Minibinder mutations against a Eubacteriales glyoxalase

The target is a glyoxalase from Eubacteriales.

Target sequence: MRLKNILIVVKDIEKSRKFYQDLFGIEMVLDNDGNMILTEGLVLQDEKIWRSFLDRDIIPKSNSCELYFEEQDIEAFVEKLERLYPSIEYVNRLMTHSWGQRVIRFYDLDGNLIEVGTPI

Starting binder sequence: DSDELRQAYLAAQAAADVLRERFEERKARGEALEPSEPVTFQVPSYLVTQRIDADGVVRAKFERLPQ

All structures and binding effects here are computed, and none is measured experimentally.

Mutant 1. What happens to predicted binding with S to K at position 2, L to N at 5, V to I at 58 and A to N at 60 is that it goes down. In the parent sequence, binder S2 and L5, on the first helix, lie against target F53, while V58 and A60, on the third strand, make backbone hydrogen bonds with target D31. The mutant cannot be placed reliably, so the cause is unresolved.

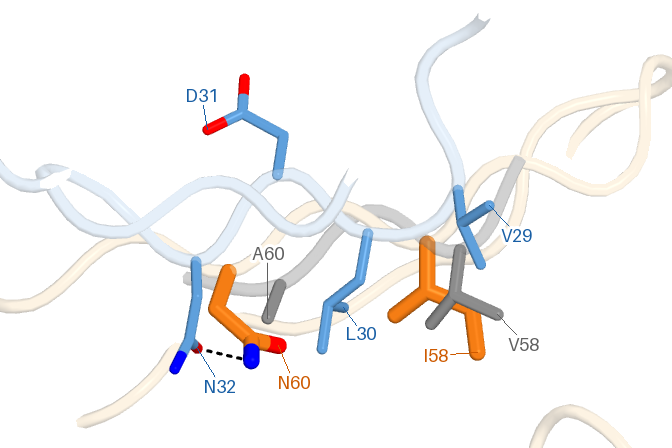
V to I at 58 and A to N at 60 near target V29, L30, D31 and N32, with old side chains gray, new ones orange and target residues blue. Dashes in these pictures mark polar contacts in a single prediction; the description keeps to bonds found in a majority of the models.

Mutant 2. With S to K at position 2, R to Y at 6, Y to S at 9 and V to K at 57, this binder is predicted to grip the target far worse. Binder Y9 originally reaches from the helix to target N32, D33, N35, I49 and F53, a span too wide for serine. That may contribute, but the modelled arrangement is too uncertain to tell.

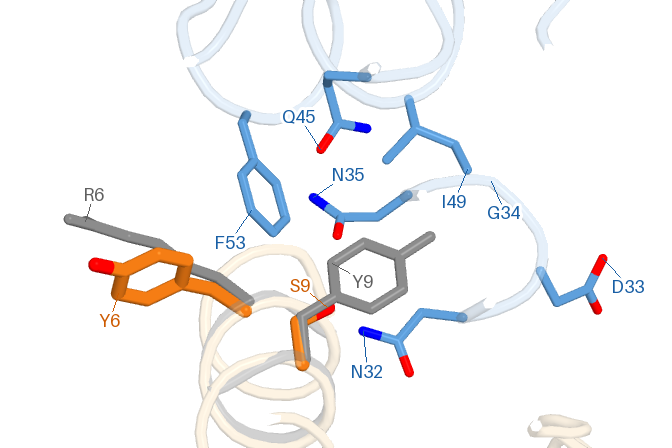
Y to S at 9 and R to Y at 6 near target N32, N35, I49 and F53.

Mutant 3. On this prediction, R to K at position 6 and D to Q at 17 would make binding about the same. Binder K6 rests on target F53 as arginine does. Neutral Q17 gives up the salt bridge to target K4, while the backbone of binder F62 gains a hydrogen bond to target D33. The bridge appears dispensable here, and the parent sequence stays.

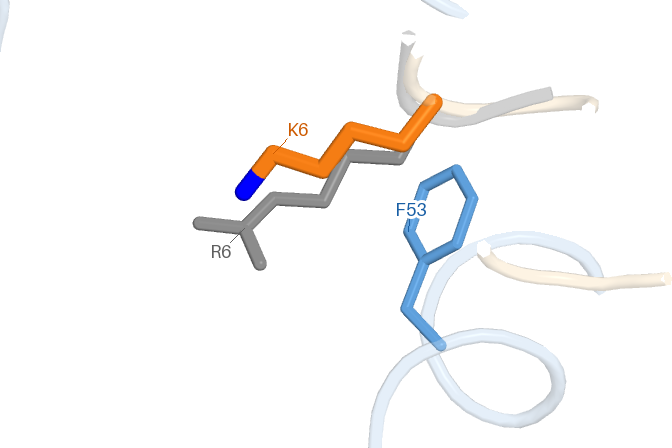
R to K at 6 beside target F53.

Mutant 4. Given Y to F at position 9, A to L at 12, R to K at 20 and A to I at 60, the model would expect greatly diminished binding. Phenylalanine lacks the hydroxyl of binder Y9, and larger side chains at 12 and 60 could crowd the region around target L30 to N32. Without a dependable structure, both ideas remain guesses.

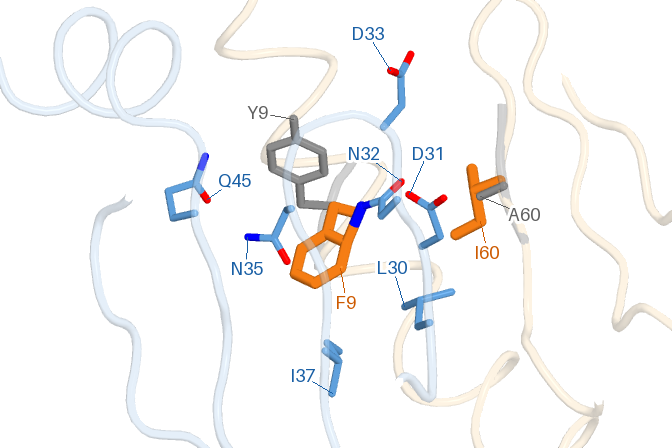
Y to F at 9 and A to I at 60 near target L30, D31, N32 and D33.

Mutant 5. With R to V at position 20 and F to R at 62, predicted binding goes up sharply. In place of F62 lying on target N32, the binder's strand offers R62, which forms a salt bridge with target D33 and hydrogen-bonds to its backbone. Binder Y9 adds a backbone hydrogen bond to target N32 and contact with G34. V20 only grazes target V29, so the new charge pair is the likelier cause. Both mutations enter the parent sequence.

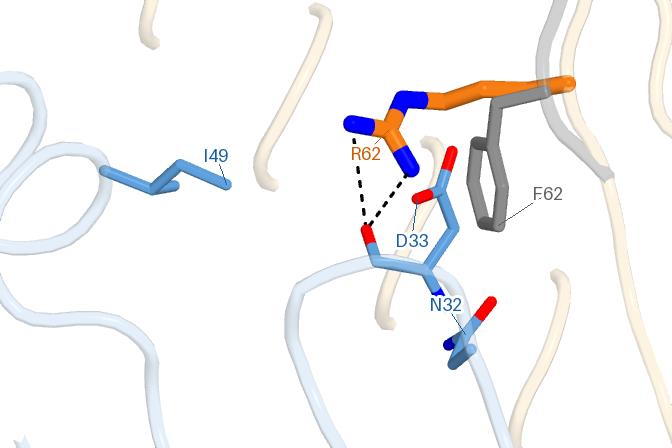
F to R at 62 near target N32 and D33.

Mutant 6. With L to V at position 5 and A to E at 16, this binder is expected to hold the target far less well. Binder V5 still meets target F53, and E16 still meets L30, but binder Q13 and D17 lose their bonds to target N5 and K4. Placing a carboxylate against leucine is one plausible cost.

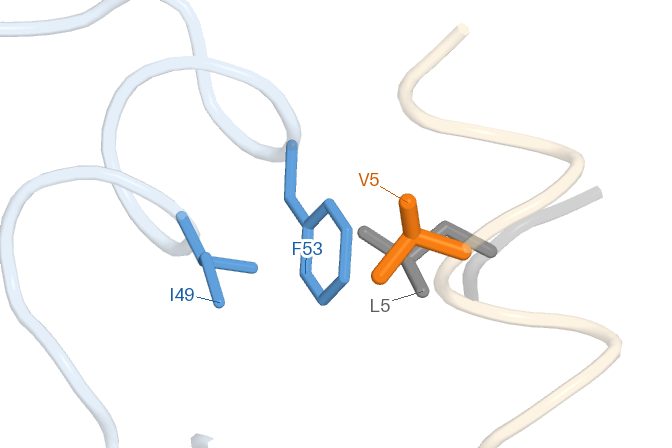
L to V at 5 near target I49 and F53.

Mutant 7. On this prediction, D to Q at position 17 and V to R at 58 would make binding much weaker. The salt bridge to target K4 goes. Binder R58 keeps the strand pairing with target V29 and D31, but binder S2, Q13 and A16 all lose contacts. Since Q17 is tolerated in mutant 3, suspicion falls on the long, charged arginine beside target L30.

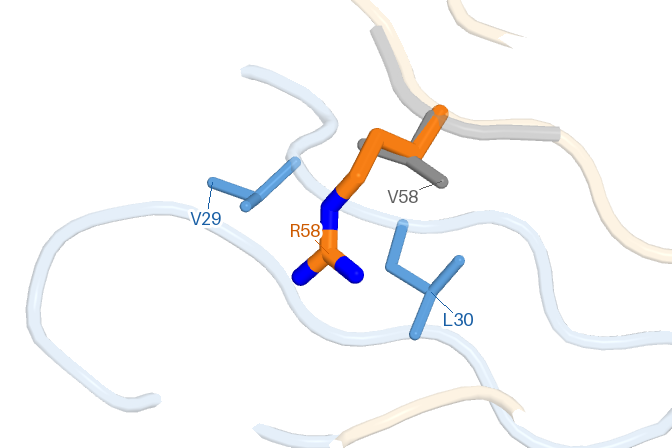
V to R at 58 beside target V29 and L30.

Mutant 8. Given Y to H at position 9 and A to K at 60, the model would expect much poorer binding. Binder H9 hydrogen-bonds to the target loop but no longer reaches target I49 or F53. Binder K60 gains a salt bridge with target D33 and loses the backbone pairing with D31. The added polar contacts apparently cannot replace hydrophobic burial and strand pairing.

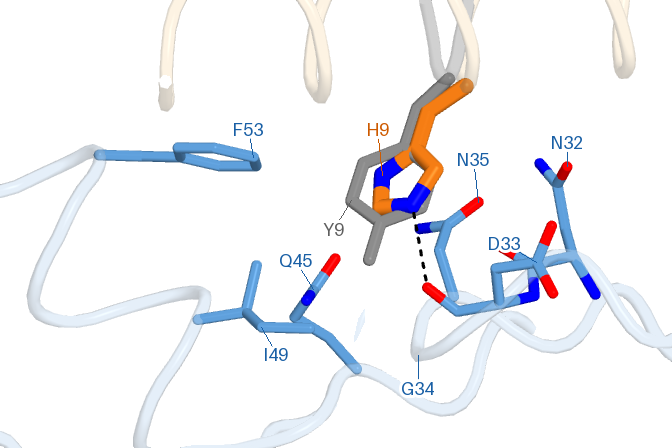
Y to H at 9 near target N32, D33, I49 and F53.

Mutant 9. What happens with Q to T at position 13, D to S at 55, A to S at 60 and R to F at 62 is that predicted binding falls steeply. Binder T13 trades target N5 and I37 for L30 and N32, S60 preserves the strand pairing, and loop position 55 stays clear of the target. F62 touches target D33 but cannot pair with its charge, probably undoing the gain of mutant 5.

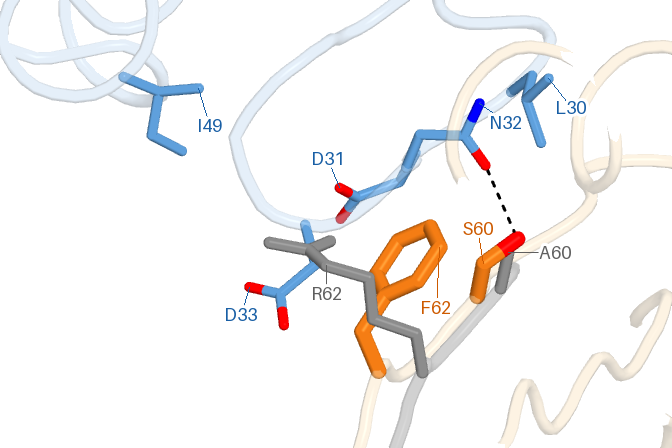
A to S at 60 and R to F at 62 near target D31, N32 and D33.

Mutant 10. With S to A at position 2 and Y to R at 9, the binder's computed grip is far worse. Lacking a hydroxyl, binder A2 loses the hydrogen bond to the backbone of target S52. Binder R9 reaches target D33, N35 and I49 but misses F53. Either loss could loosen the helix.

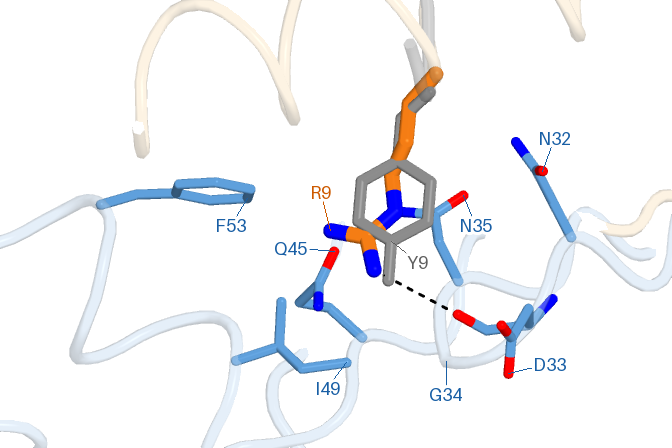
Y to R at 9 near target D33, N35, I49 and F53.

Mutant 11. On this prediction, S to L at position 2, V to Q at 20, V to I at 57 and R to M at 62 would weaken binding greatly. Binder L2 and M62 lack the polar groups that engage target S52 and D33, while I57 enlarges the side chain lying against target M28. No trustworthy complex emerges to show which matters.

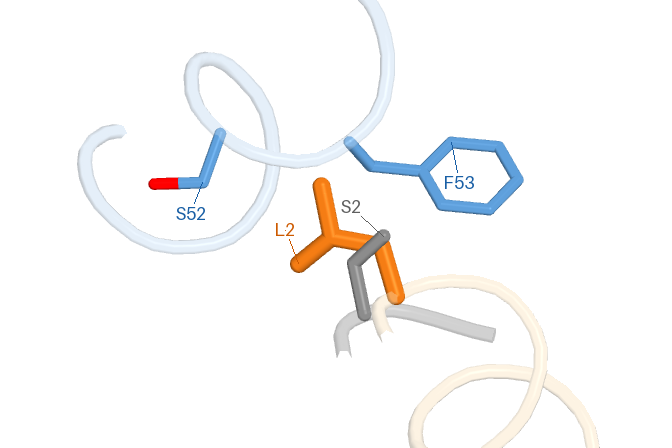
S to L at 2 near target S52 and F53.

Mutant 12. Given A to G at position 16 and R to Q at 62, the model would expect diminished binding. Binder G16 has no methyl group to set against target L30, and glycine tends to destabilize helices. Binder Q62 hydrogen-bonds to target N32 but gives up D33, suggesting that polarity alone does not substitute for charge.

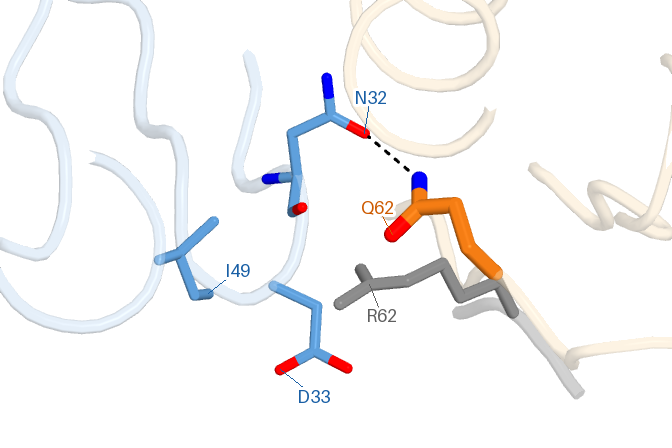
R to Q at 62 near target N32 and D33.

Mutant 13. With A to N at position 16 and R to L at 62, predicted binding goes down a long way. Binder N16 keeps contact with target L30, though an amide is a poor chemical match for it. Binder L62 holds target D33 only through its own backbone, so the missing salt bridge again looks costly.

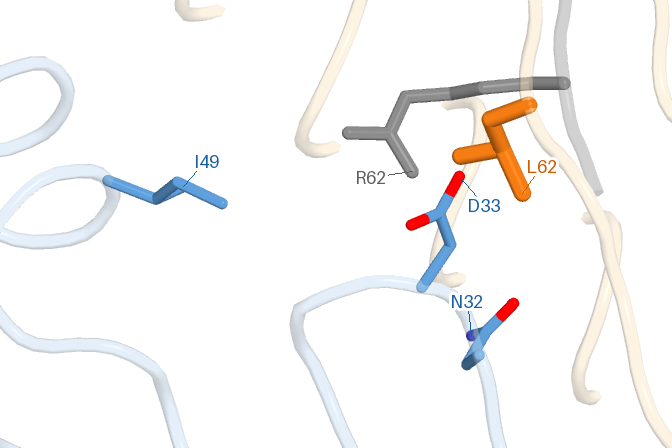
R to L at 62 near target N32 and D33.

Mutant 14. With L to Y at position 5 and V to R at 20, this binder is modelled to grip far worse. Binder Y5 reaches target I49 as well as F53, and R20 regains target V29, yet binder S2 comes away from target S52. The bulky ring may displace the start of the helix, although the restored arginine could share the cost.

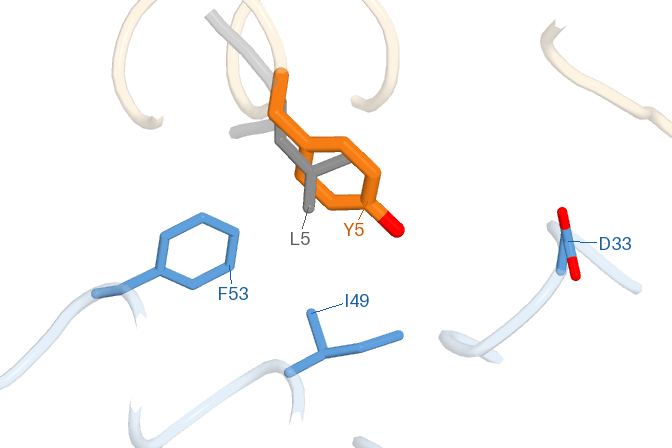
L to Y at 5 near target I49 and F53.

Mutant 15. On this prediction, Q to I at position 13 and R to F at 62 would leave binding much weaker. Binder I13 sits against target L30 and I37 but cannot hydrogen-bond to N5. As in mutant 9, the salt bridges to target D33 and K4 disappear and binder Y9 loses contacts with the target loop. The shared F62 is a likely cause, which leaves isoleucine hard to judge.

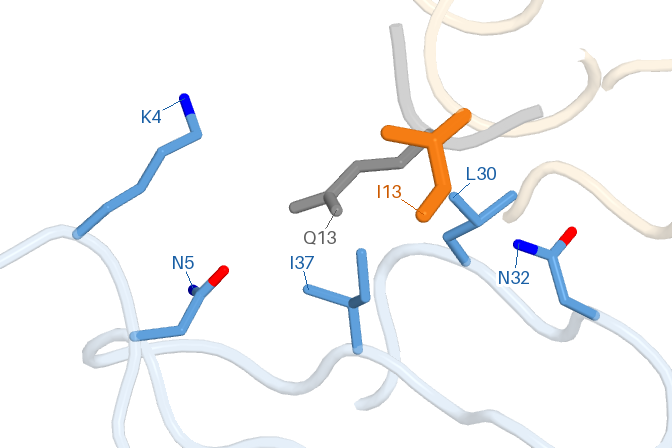
Q to I at 13 near target N5, L30 and I37.

Mutant 16. Given S to N at position 2 and R to L at 6, the model would expect essentially unaltered binding. Binder N2 preserves the hydrogen bond to target S52, while L6 only brushes F53. The links to target K4 and N5 drop out with little apparent cost. The parent sequence remains mutant 5.

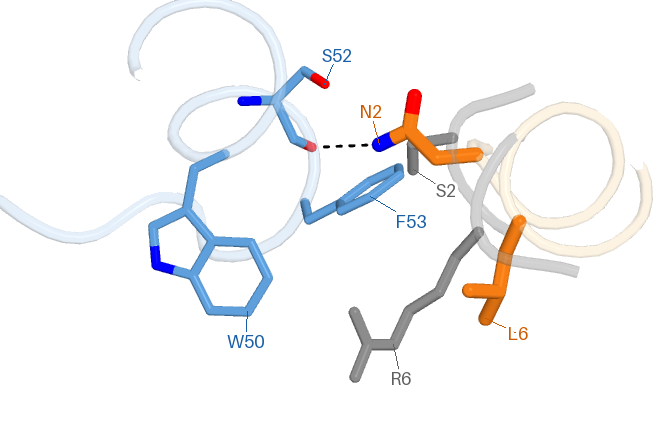
S to N at 2 and R to L at 6 near target S52 and F53.

Mutant 17. What happens to predicted binding with Y to M at position 9 and K to R at 61 is that it goes up. Binder M9 loses tyrosine's hydrogen bond to target D33 but keeps its backbone bond to N32 and its contacts with N35, I49 and F53. Binder Q13 shifts from target N5 toward L30, and D17 releases K4. Position 61 makes no lasting target contact, so a better fit of flexible, nonpolar methionine is the likelier explanation. Both mutations carry forward.

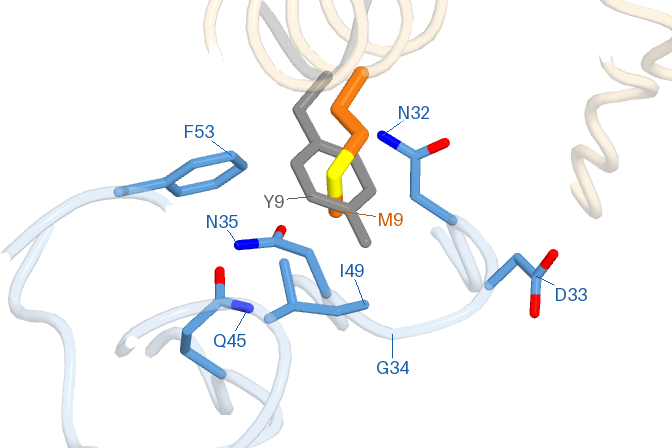
Y to M at 9 near target N32, N35, I49 and F53.

Mutant 18. With R to N at position 6, D to E at 17, V to Q at 20 and E to R at 34, this binder is predicted to grip better. Binder E17 restores the salt bridge to target K4, perhaps through its longer reach. Binder N6 still meets target F53, Q20 skims V29, and loop residue R34 stays off the interface. No mutation can be credited alone, and all four join the parent sequence.

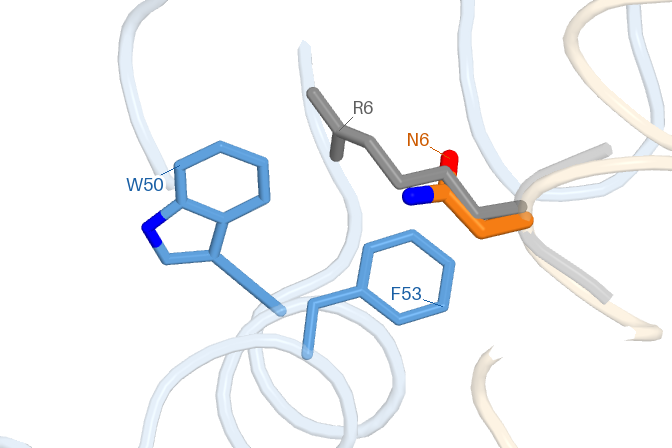
R to N at 6 near target W50 and F53.

Mutant 19. On this prediction, S to L at position 2 and N to I at 6 would make binding weaker. Both new side chains touch target F53, but binder L2 cannot hydrogen-bond to target S52, and binder M9 loses F53. Extra nonpolar bulk seems a poor exchange for those contacts.

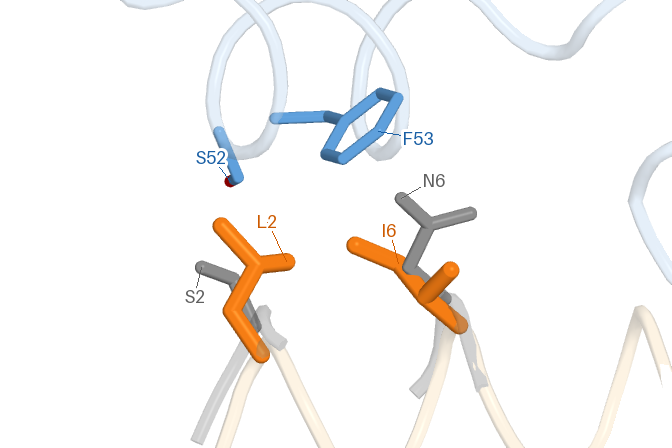
S to L at 2 and N to I at 6 near target S52 and F53.

The best design is mutant 18, which also carries R62 from mutant 5 and M9 and R61 from mutant 17. It is predicted to bind far better than the start, with a confidently modelled interface.

Final binder sequence: DSDELNQAMLAAQAAAEVLQERFEERKARGEALRPSEPVTFQVPSYLVTQRIDADGVVRARRERLPQ

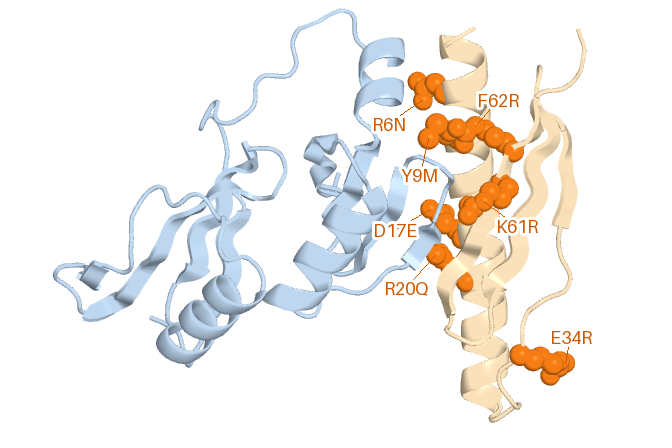
The final complex, with the target pale blue, the binder pale orange and side chains that differ from the start as orange spheres.

The predictions favor a binder that engages this target with both a helix and a strand, though every mutant combines mutations and single-position preferences are inferred. On the strand, binder V58 and A60 pair their backbones with target V29 and D31, and V57 covers target M28. The clearest preference is for arginine at binder position 62, opposite target D33, since every mutant replacing it scores worse in predicted binding.

On the helix, the predictions favor a small hydrogen-bonding residue at binder position 2 for target S52, leucine at 5 against target F53, and methionine at 9 spanning target N35, I49 and F53. Binder Q13 and A16 cover target L30, with Q13 also reaching I37. Glutamate at 17 pairs with target K4, although that bridge appears optional, and position 6 accepts several side chains.

The predictions disfavor removing the polar group at binder position 2, introducing polar residues that lose target F53 at 9, placing charge against target L30 from 16 or 58, and enlarging 60 at the expense of strand pairing.